User: The target is a GapS6a family protein from Pseudomonas.

Target sequence: MDFITTGLIASSVYDILKAGLKVTSGELTKRLTRWLKEDVITQALVSEINTLGINDDMSEKAISERLKQSKNISDILDKINSSPAITQSKFNDITQNHSGNGDNIAGNIITINHK

Starting nanobody, numbered sequentially along the chain: QVQLQESGGGLVQPGGSLRLSCAASGRTEGAYSMSWFRQAPGKEREFVATASLTHDSTFYADSVQGRFTVSRDNAKNTVYLQMNSLKPEDTAVYYCAIRIEEGEYYGTSYWGQGTQVTVSS

Co-folded model of the target and the binder:
């Protein structure tokens, strides 16, 4: 099972900022529903992201580098990646498309493993 | 491309100690953490401990905090799990995992075959 990286977080943060939005738990979670939900650990992740001085002038790669340098971000991601939903071996990709793919890679299948 | 080999499992009495080893071989560039998980019969695999390879951080499941210590030997790509004050509920197959970044957006976890730890009188 793939785990979430600073690159995926950076891509979502970049998109949120380019849309003129604030980086909130809700905005991050709706873009990364495979790994995140609106809970205390995601709130901690967002709080740490917002301490890093990230702004809408930064490239996605610059955002990713800023995230990688933070020990607190790395620790939070390690905790997220240790959850049962991410460590289950039956998921083989991040959702690319759910329209009729044969391995039941609809987003709801991932959500079911969380419950 | 990456192979993990756990060792050190066995039968031990409650209150005893064991030290597990996990050696990684093959292509380990991009590795950023090594972790221990365990699975008891009829239960889902659960997290035990992590050693960060990019920062000097360790963290543990609440059920093992203060009893288990994870450490690593950077020169040998090996992680250890020192298990003290063992309880019957620690009985499980213990798996080592290594997390490797493959490209900017994706990472892959590789798993060992597991080593059995049995705690019973």
């Amino acid at each position: 099972m793939d785990f979430i990286t600073t690159g995926l977080i950076a891509s979502s943060v970049y998109d949120i900022l380019k849309a003129g939005l604030k980086v909130t738990s809700g905005e991050l979670t709706k873009r990364l529903t495979r790994w995140l939900k609106e809970d205390v650990i995601t709130q901690a992740l967002v709080s740490e992201i917002n301490t890093l001085g990230i702004n809408d002038d930064m490239s996605e790669k610059a955002i990713s580098e800023r995230l990688k340098q933070s020990k607190n971000i790395s620790d939070i991601l390690d905790k997220i990646n240790s959850s049962p939903a991410i460590t289950q071996s039956k998921f083989n990709d991040i959702t690319q498309n759910h329209s009729g793919n044969g391995d039941n890679i609809a987003g709801n299948i991932i959500t079911i493993n969380h419950k | 491309q990456v192979q993990l080999q756990e060792s050190g499992g066995g039968l031990v009495q409650p209150g005893g100690s064991l030290r597990l080893s996990c050696a990684a071989s093959g292509r380990t560039e991009g590795a950023y953490s090594m972790s221990w998980f365990r699975q008891a019969p009829g239960k889902e695999r659960e997290f035990v401990a992590t050693a960060s390879l990019t920062h000097d951080s360790t963290f543990y499941a609440d059920s093992v905090q203060g009893r288990f210590t994870v450490s690593r030997d950077n020169a040998k790509n090996t992680v250890y799990l020192q298990m003290n004050s063992l309880k019957p509920e620690d009985t499980a197959v213990y798996y080592c995992a290594i997390r490797i970044e493959e490209g900017e957006y994706y990472g892959t976890s590789y798993w060992g075959q597991g080593t059995q730890v049995t705690v019973s009188s």

Expert: All structures and binding effects here are predictions from modelled interfaces, not measurements.

User: The first step is Ser109Glu in CDR3, where the serine only grazes target Phe3. What happens?

Expert: Predicted binding is reduced. The variant has no reliable placement on the target, so contacts cannot explain why. The starting design remains the incumbent.

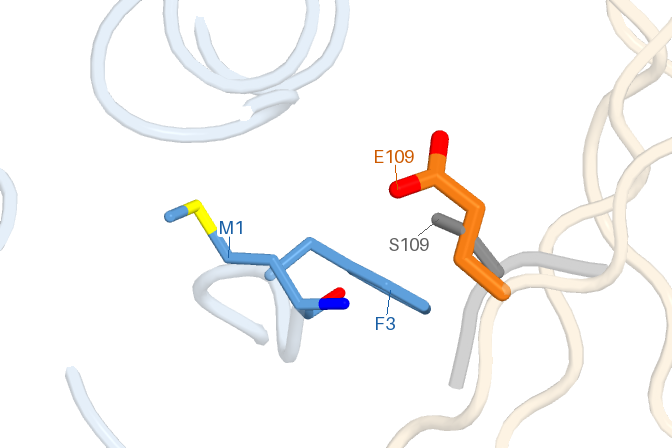
Ser109Glu near target Met1 and Phe3, with the old side chain gray, the new one orange and target residues blue. Here and below, any dashes link polar atoms that lie close in one sampled model; the text follows the consensus of the predictions, so the two can differ.

User: What about Tyr32Trp in CDR1? The tyrosine rests against target Phe3 and hydrogen-bonds to Asn81.

Expert: This is predicted to improve binding, and it becomes the incumbent. The nanobody shifts, with Trp32 touching target Phe3, Ser74 and Leu77 and hydrogen-bonding to Asp78. The larger ring may help bridge the target's N-terminal strand and a helix, though the repositioning could matter as much.

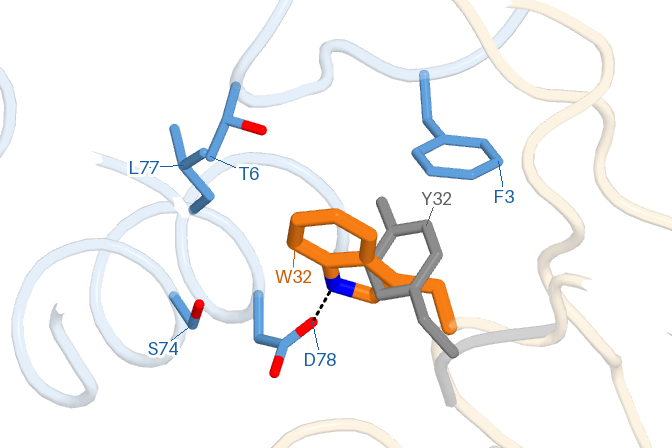
Tyr32Trp with target Phe3, Ser74, Leu77 and Asp78.

User: In CDR2, Phe59 lies against target Asp75, Asp78 and Lys79. How does Phe59Arg fare?

Expert: Predicted binding is greatly improved, and the substitution is kept. Arg59 forms a salt bridge with target Asp78, hydrogen-bonds to its backbone and to Ser82, and still touches Lys79. Binder Thr50 gains a hydrogen bond to Asp78, while binder Trp32, His55 and Ser57 each lose one to the target. Arginine probably suits this polar helix face because it supplies the charge and hydrogen-bond donors that phenylalanine lacks.

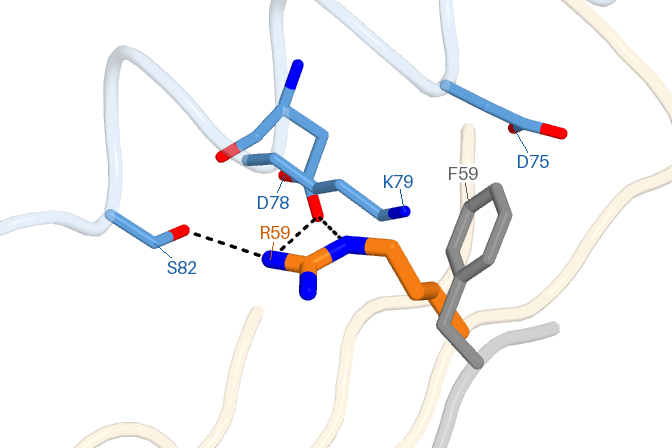
Phe59Arg with target Asp75, Asp78, Lys79 and Ser82.

User: Next is Glu101Pro + Glu104Tyr + Ser109Glu in CDR3. Glu101 brushes target Phe3, Thr5 and Lys68, and Ser109 brushes Phe3. Glu104 makes a backbone hydrogen bond to target Thr5 and sits near the like charge of Glu60.

Expert: Together they are predicted to improve binding, so all three are carried forward. Pro101 packs against target Phe3. Tyr104 keeps the Thr5 bond and contacts target Gly7, Glu60 and Ser64. Glu109 gains a backbone hydrogen bond to target Asp2 and a salt bridge with Lys90, while binder Tyr105 loses contact with Ser11. Relieved repulsion and a stiffer loop may contribute, but no single substitution can take the credit. Ser109Glu was unfavorable alone, so its effect appears to depend on context.

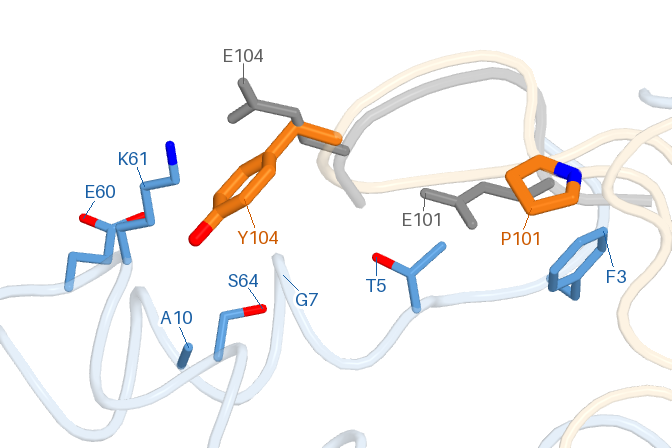
Glu104Tyr and Glu101Pro with target Phe3, Thr5, Gly7, Glu60 and Ser64.

User: And Trp32Tyr + Arg59Phe + Arg99Glu? Trp32 now touches target Phe3, Thr5 and Leu77, and Arg59 pairs with Asp78. Arg99 in CDR3 also pairs with Asp78, packs against Phe3 and hydrogen-bonds to Ser82 and the Asn81 backbone.

Expert: The combination is predicted to impair binding severely and is dropped. No dependable complex emerges. Removing both positive partners of target Asp78 while adding an acid is a plausible cause, although the three effects cannot be separated.

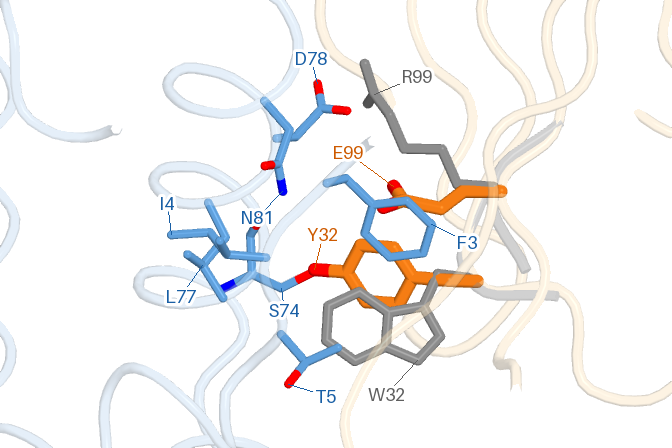
Trp32Tyr and Arg99Glu with target Phe3, Leu77, Asp78 and Asn81.

User: Ile100 in CDR3 has only marginal contact with target Phe3. What does Ile100Phe do?

Expert: Predicted binding is sharply reduced, and the incumbent stays. The variant's position is uncertain, and so small an original contact does not account for the loss.

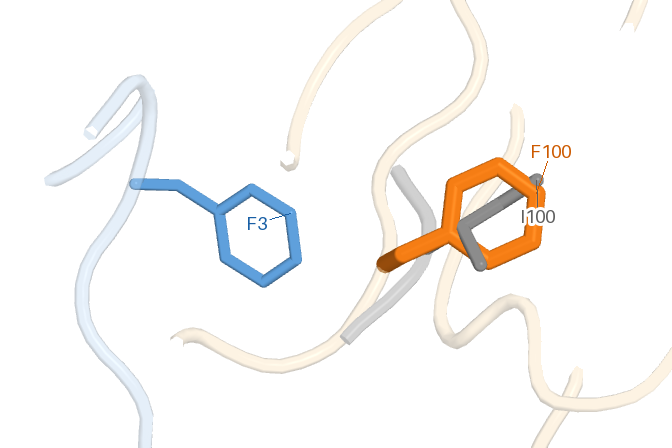
Ile100Phe beside target Phe3.

User: What about Ile100Lys, at the same lightly touching position?

Expert: It too is predicted to impair binding greatly, so isoleucine remains. The nanobody moves, and Lys100 makes no consistent contact with the target. Since both an aromatic and a charged replacement fare poorly, the branched isoleucine may support the shape of CDR3.

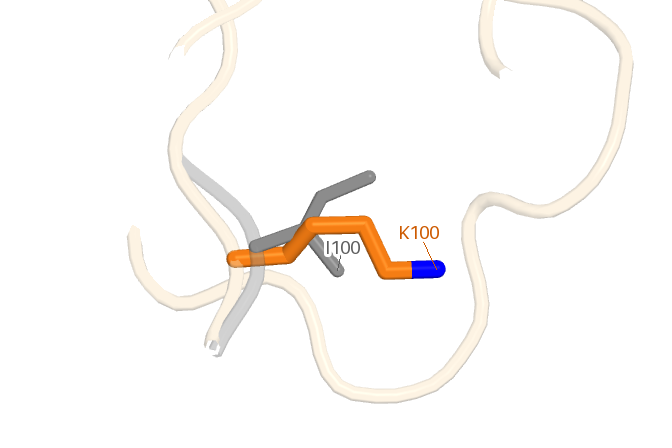
Ile100Lys, with no target residue close enough to be drawn.

User: Glu109 contacts target Asp2, including a backbone hydrogen bond, and pairs with Lys90. How does Glu109Gln compare?

Expert: Predicted binding is much reduced, with no trustworthy pose, and Glu109 is retained. Glutamine is similar in size but neutral, which suggests that the charge facing target Lys90 matters in this version of the loop, even though adding it to the starting design did not help.

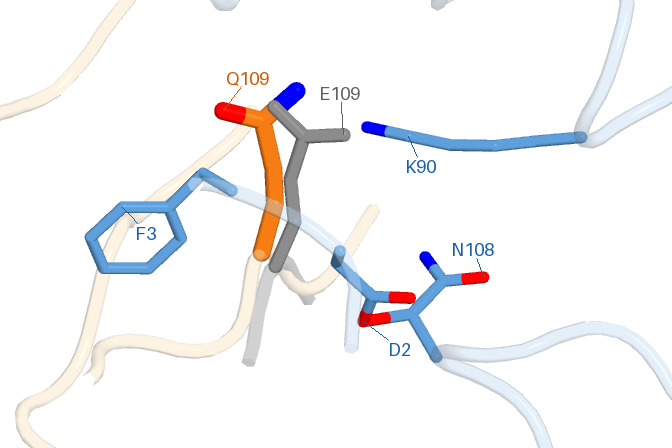
Glu109Gln with target Asp2, Phe3 and Lys90.

User: Consider Trp32Tyr + Ser33His + Arg99Leu. Trp32 touches target Phe3, Thr5 and Leu77, neighboring Ser33 skims Asp78, and Arg99 engages Phe3, Asp78, Asn81 and Ser82.

Expert: This step is predicted to impair binding heavily and is set aside. The binding arrangement is unresolved. Leucine cannot reproduce arginine's salt bridge or side-chain hydrogen bonds, and histidine may crowd the site, but neither effect is isolated.

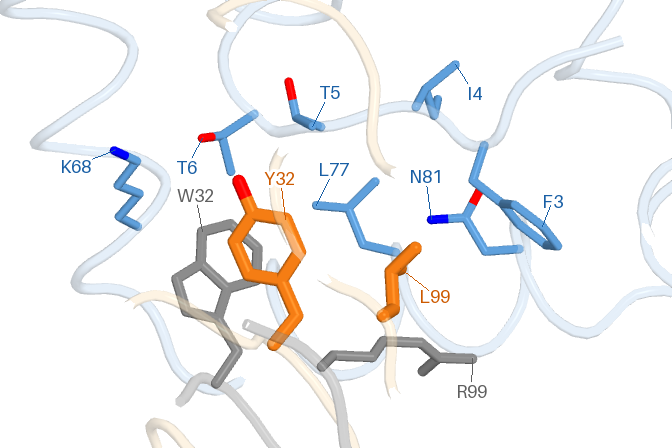
Arg99Leu and Trp32Tyr with target Phe3, Thr5, Leu77 and Asn81.

User: Thr50 in CDR2 sits against target Asp78 and hydrogen-bonds to it. What follows from Thr50Tyr?

Expert: A large predicted loss of binding, so threonine stays. The variant cannot be placed with confidence. Tyrosine also has a hydroxyl, but carries it on a long, rigid ring that probably does not fit so close to Asp78.

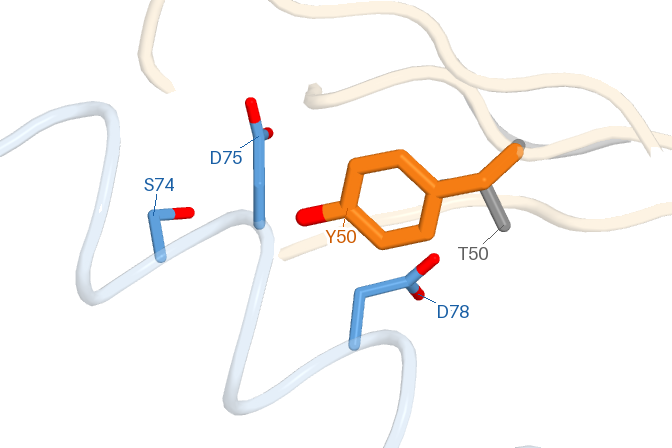
Thr50Tyr with target Ser74, Asp75 and Asp78.

User: Now Tyr106Thr in CDR3. The tyrosine packs against target Met1, Ile4, Leu8 and Trp35.

Expert: Predicted binding is strongly reduced, and the incumbent holds. The nanobody shifts, leaving Thr106 only glancing contacts with target Phe3, Thr5, Leu8 and Trp35. Binder Gly107 and Glu109 also lose their backbone hydrogen bonds to target Asp2. The ring likely fills a hydrophobic patch and thereby holds the following residues against the target strand.

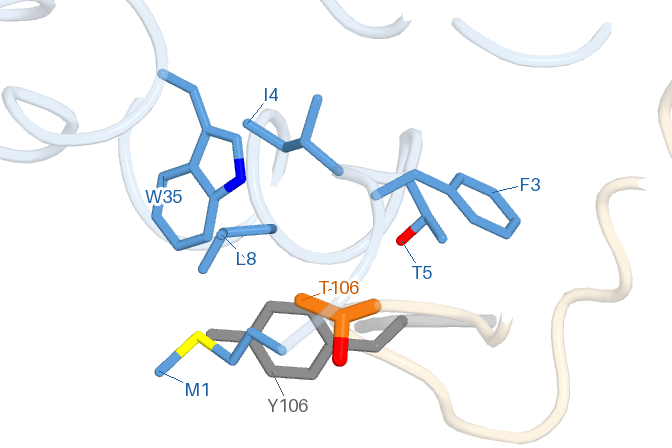
Tyr106Thr with target Met1, Ile4, Leu8 and Trp35.

User: Its neighbor Tyr105 bonds to target Thr5 through the backbone and lies on Gly7 and Leu8. What about Tyr105Trp?

Expert: That is predicted to impair binding substantially, and it is not adopted. There is no convincing pose to inspect. The bulkier ring may fit poorly against the start of the target helix, disturbing the backbone pairing.

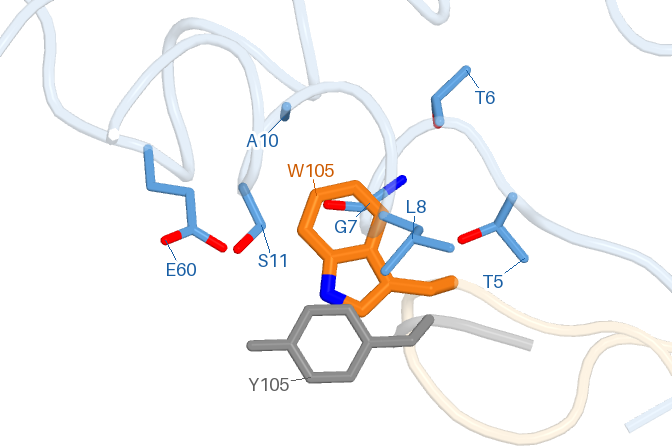
Tyr105Trp with target Thr5, Gly7 and Leu8.

User: What does Trp32Glu do, given the tryptophan's contacts with target Phe3, Thr5 and Leu77?

Expert: Predicted binding is essentially unchanged, and the incumbent keeps Trp32. Glu32 only brushes target Phe3 and Thr5, while binder Tyr105 regains contact with Ser11. Despite its earlier benefit, the large ring seems dispensable here, perhaps because the contacts added since then hold the nanobody in place.

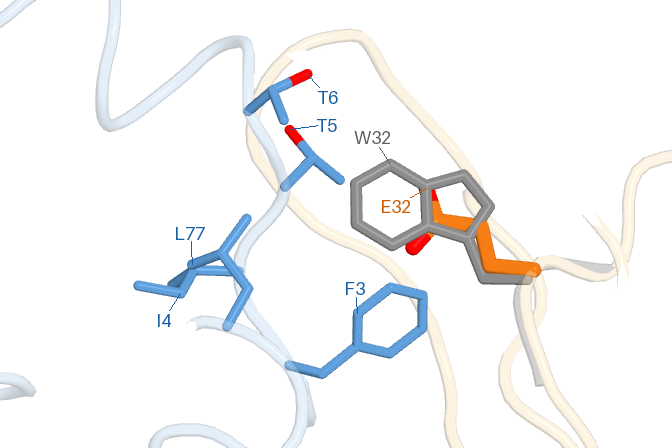
Trp32Glu with target Phe3, Thr5 and Leu77.

User: Take His55Asp + Pro101Phe + Tyr104Gln. His55 in CDR2 hydrogen-bonds to the backbone of target Lys68 and touches Gln69, Lys71 and Ser74. Pro101 rests on target Phe3, and Tyr104 on Gly7, Glu60 and Ser64.

Expert: Predicted binding is far weaker, so none is kept. The docking is too uncertain to assign blame. Aspartate may lose histidine's hydrogen bond, phenylalanine removes proline's backbone constraint, and glutamine offers less packing surface than tyrosine.

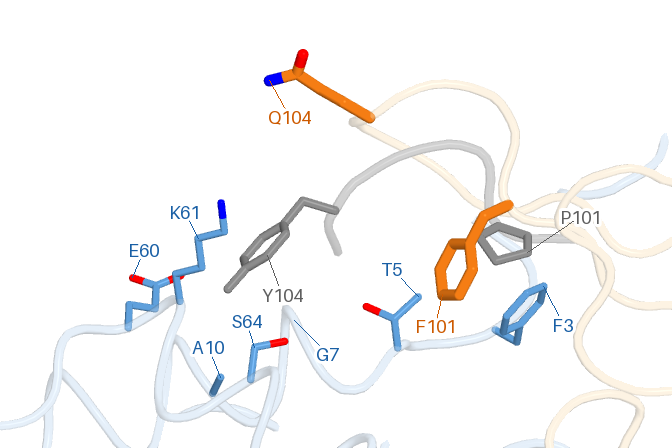
Tyr104Gln and Pro101Phe with target Phe3, Gly7, Glu60 and Ser64.

User: Thr108 in CDR3 makes light contact with target Asp2 and Phe3. How about Thr108Leu?

Expert: Leucine is predicted to impair binding markedly, leaving the incumbent in place. No clear pose results, and the old contacts explain little. Threonine favors extended backbones and might help align its neighbors with the target strand.

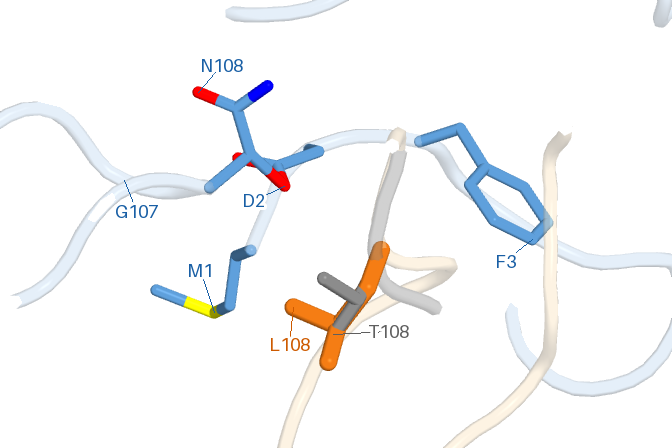
Thr108Leu with target Met1, Asp2 and Phe3.

User: And Trp32Phe + Gly107Glu + Thr108Ala? Trp32 touches target Phe3, Thr5 and Leu77. Gly107 pairs backbone to backbone with target Asp2 and Phe3, which Thr108 grazes.

Expert: Predicted binding is greatly reduced, and the set is discarded without a reliable complex to examine. Gly107Glu is a suspect, since it adds bulk and negative charge at a close backbone pairing beside target Asp2, but it is not tested alone.

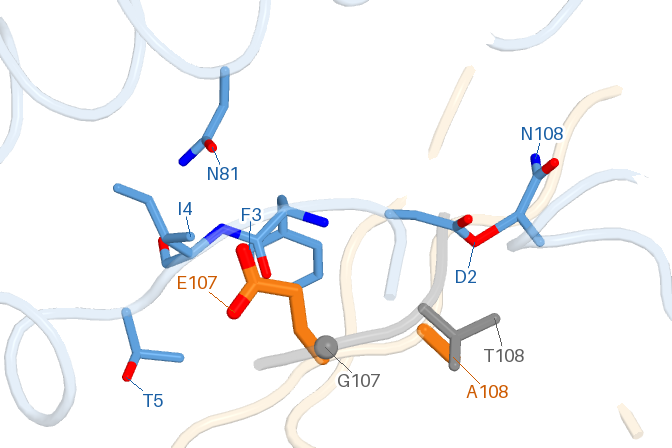
Gly107Glu and Thr108Ala with target Asp2, Phe3 and Ile4.

User: Arg59 forms a salt bridge with target Asp78, hydrogen-bonds to its backbone and touches Lys79. What happens with Arg59Lys?

Expert: The substitution is predicted to impair binding greatly, so arginine stays. Lys59 pairs with target Asp75 instead. Binder Thr50 loses its hold on Asp78 and binder Phe37 loses Ser82, although Tyr105 picks up Ser11. Positive charge alone appears insufficient: arginine's broad guanidinium group probably maintains a network around Asp78 that neither lysine nor phenylalanine can.

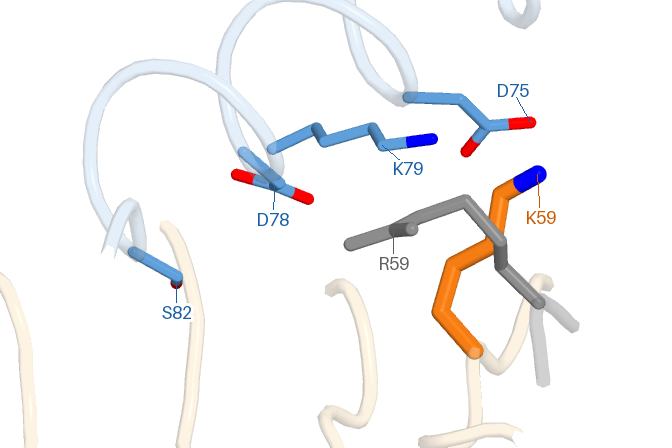
Arg59Lys with target Asp75, Asp78, Lys79 and Ser82.

User: Which design is best overall?

Expert: The incumbent from the fourth step, carrying Tyr32Trp + Phe59Arg + Glu101Pro + Glu104Tyr + Ser109Glu. Its interface is modelled with confidence, and its predicted binding is far better than that of the starting design.

Final sequence: QVQLQESGGGLVQPGGSLRLSCAASGRTEGAWSMSWFRQAPGKEREFVATASLTHDSTRYADSVQGRFTVSRDNAKNTVYLQMNSLKPEDTAVYYCAIRIPEGYYYGTEYWGQGTQVTVSS

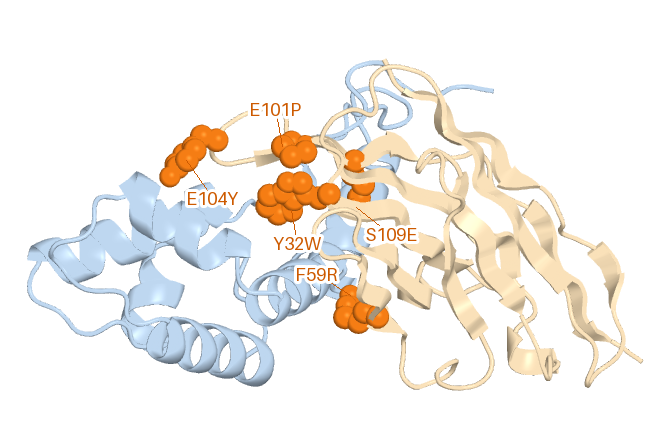
The final complex, with the target pale blue, the binder pale orange and side chains that differ from the start as orange spheres.

User: What does this target want from a binder?

Expert: The predictions favor two main anchors. One surrounds target Asp78, met by arginine at binder position 59, a small hydroxyl side chain at 50 and Arg99, though 99 is changed only in combinations.

The other is the target's N-terminal stretch, which CDR3 follows through backbone hydrogen bonds. Here the predictions favor Tyr106 against target Met1, Ile4, Leu8 and Trp35, Tyr105 over Gly7 and Leu8, and Glu109 facing Lys90, with the last introduced alongside Pro101 and Tyr104. Gly107 supplies close backbone pairing. Binder framework residues Phe37, Phe47 and Trp111 add untested packing against target Ser82, Thr87 and Phe91, while position 32 accepts either tryptophan or glutamate.

The predictions argue against extra bulk at binder positions 50 and 105, a small residue at 106, and casual replacement of Ile100 or Thr108, which matter despite little target contact. Even conservative swaps, lysine for Arg59 or glutamine for Glu109, are predicted to cost much of the binding.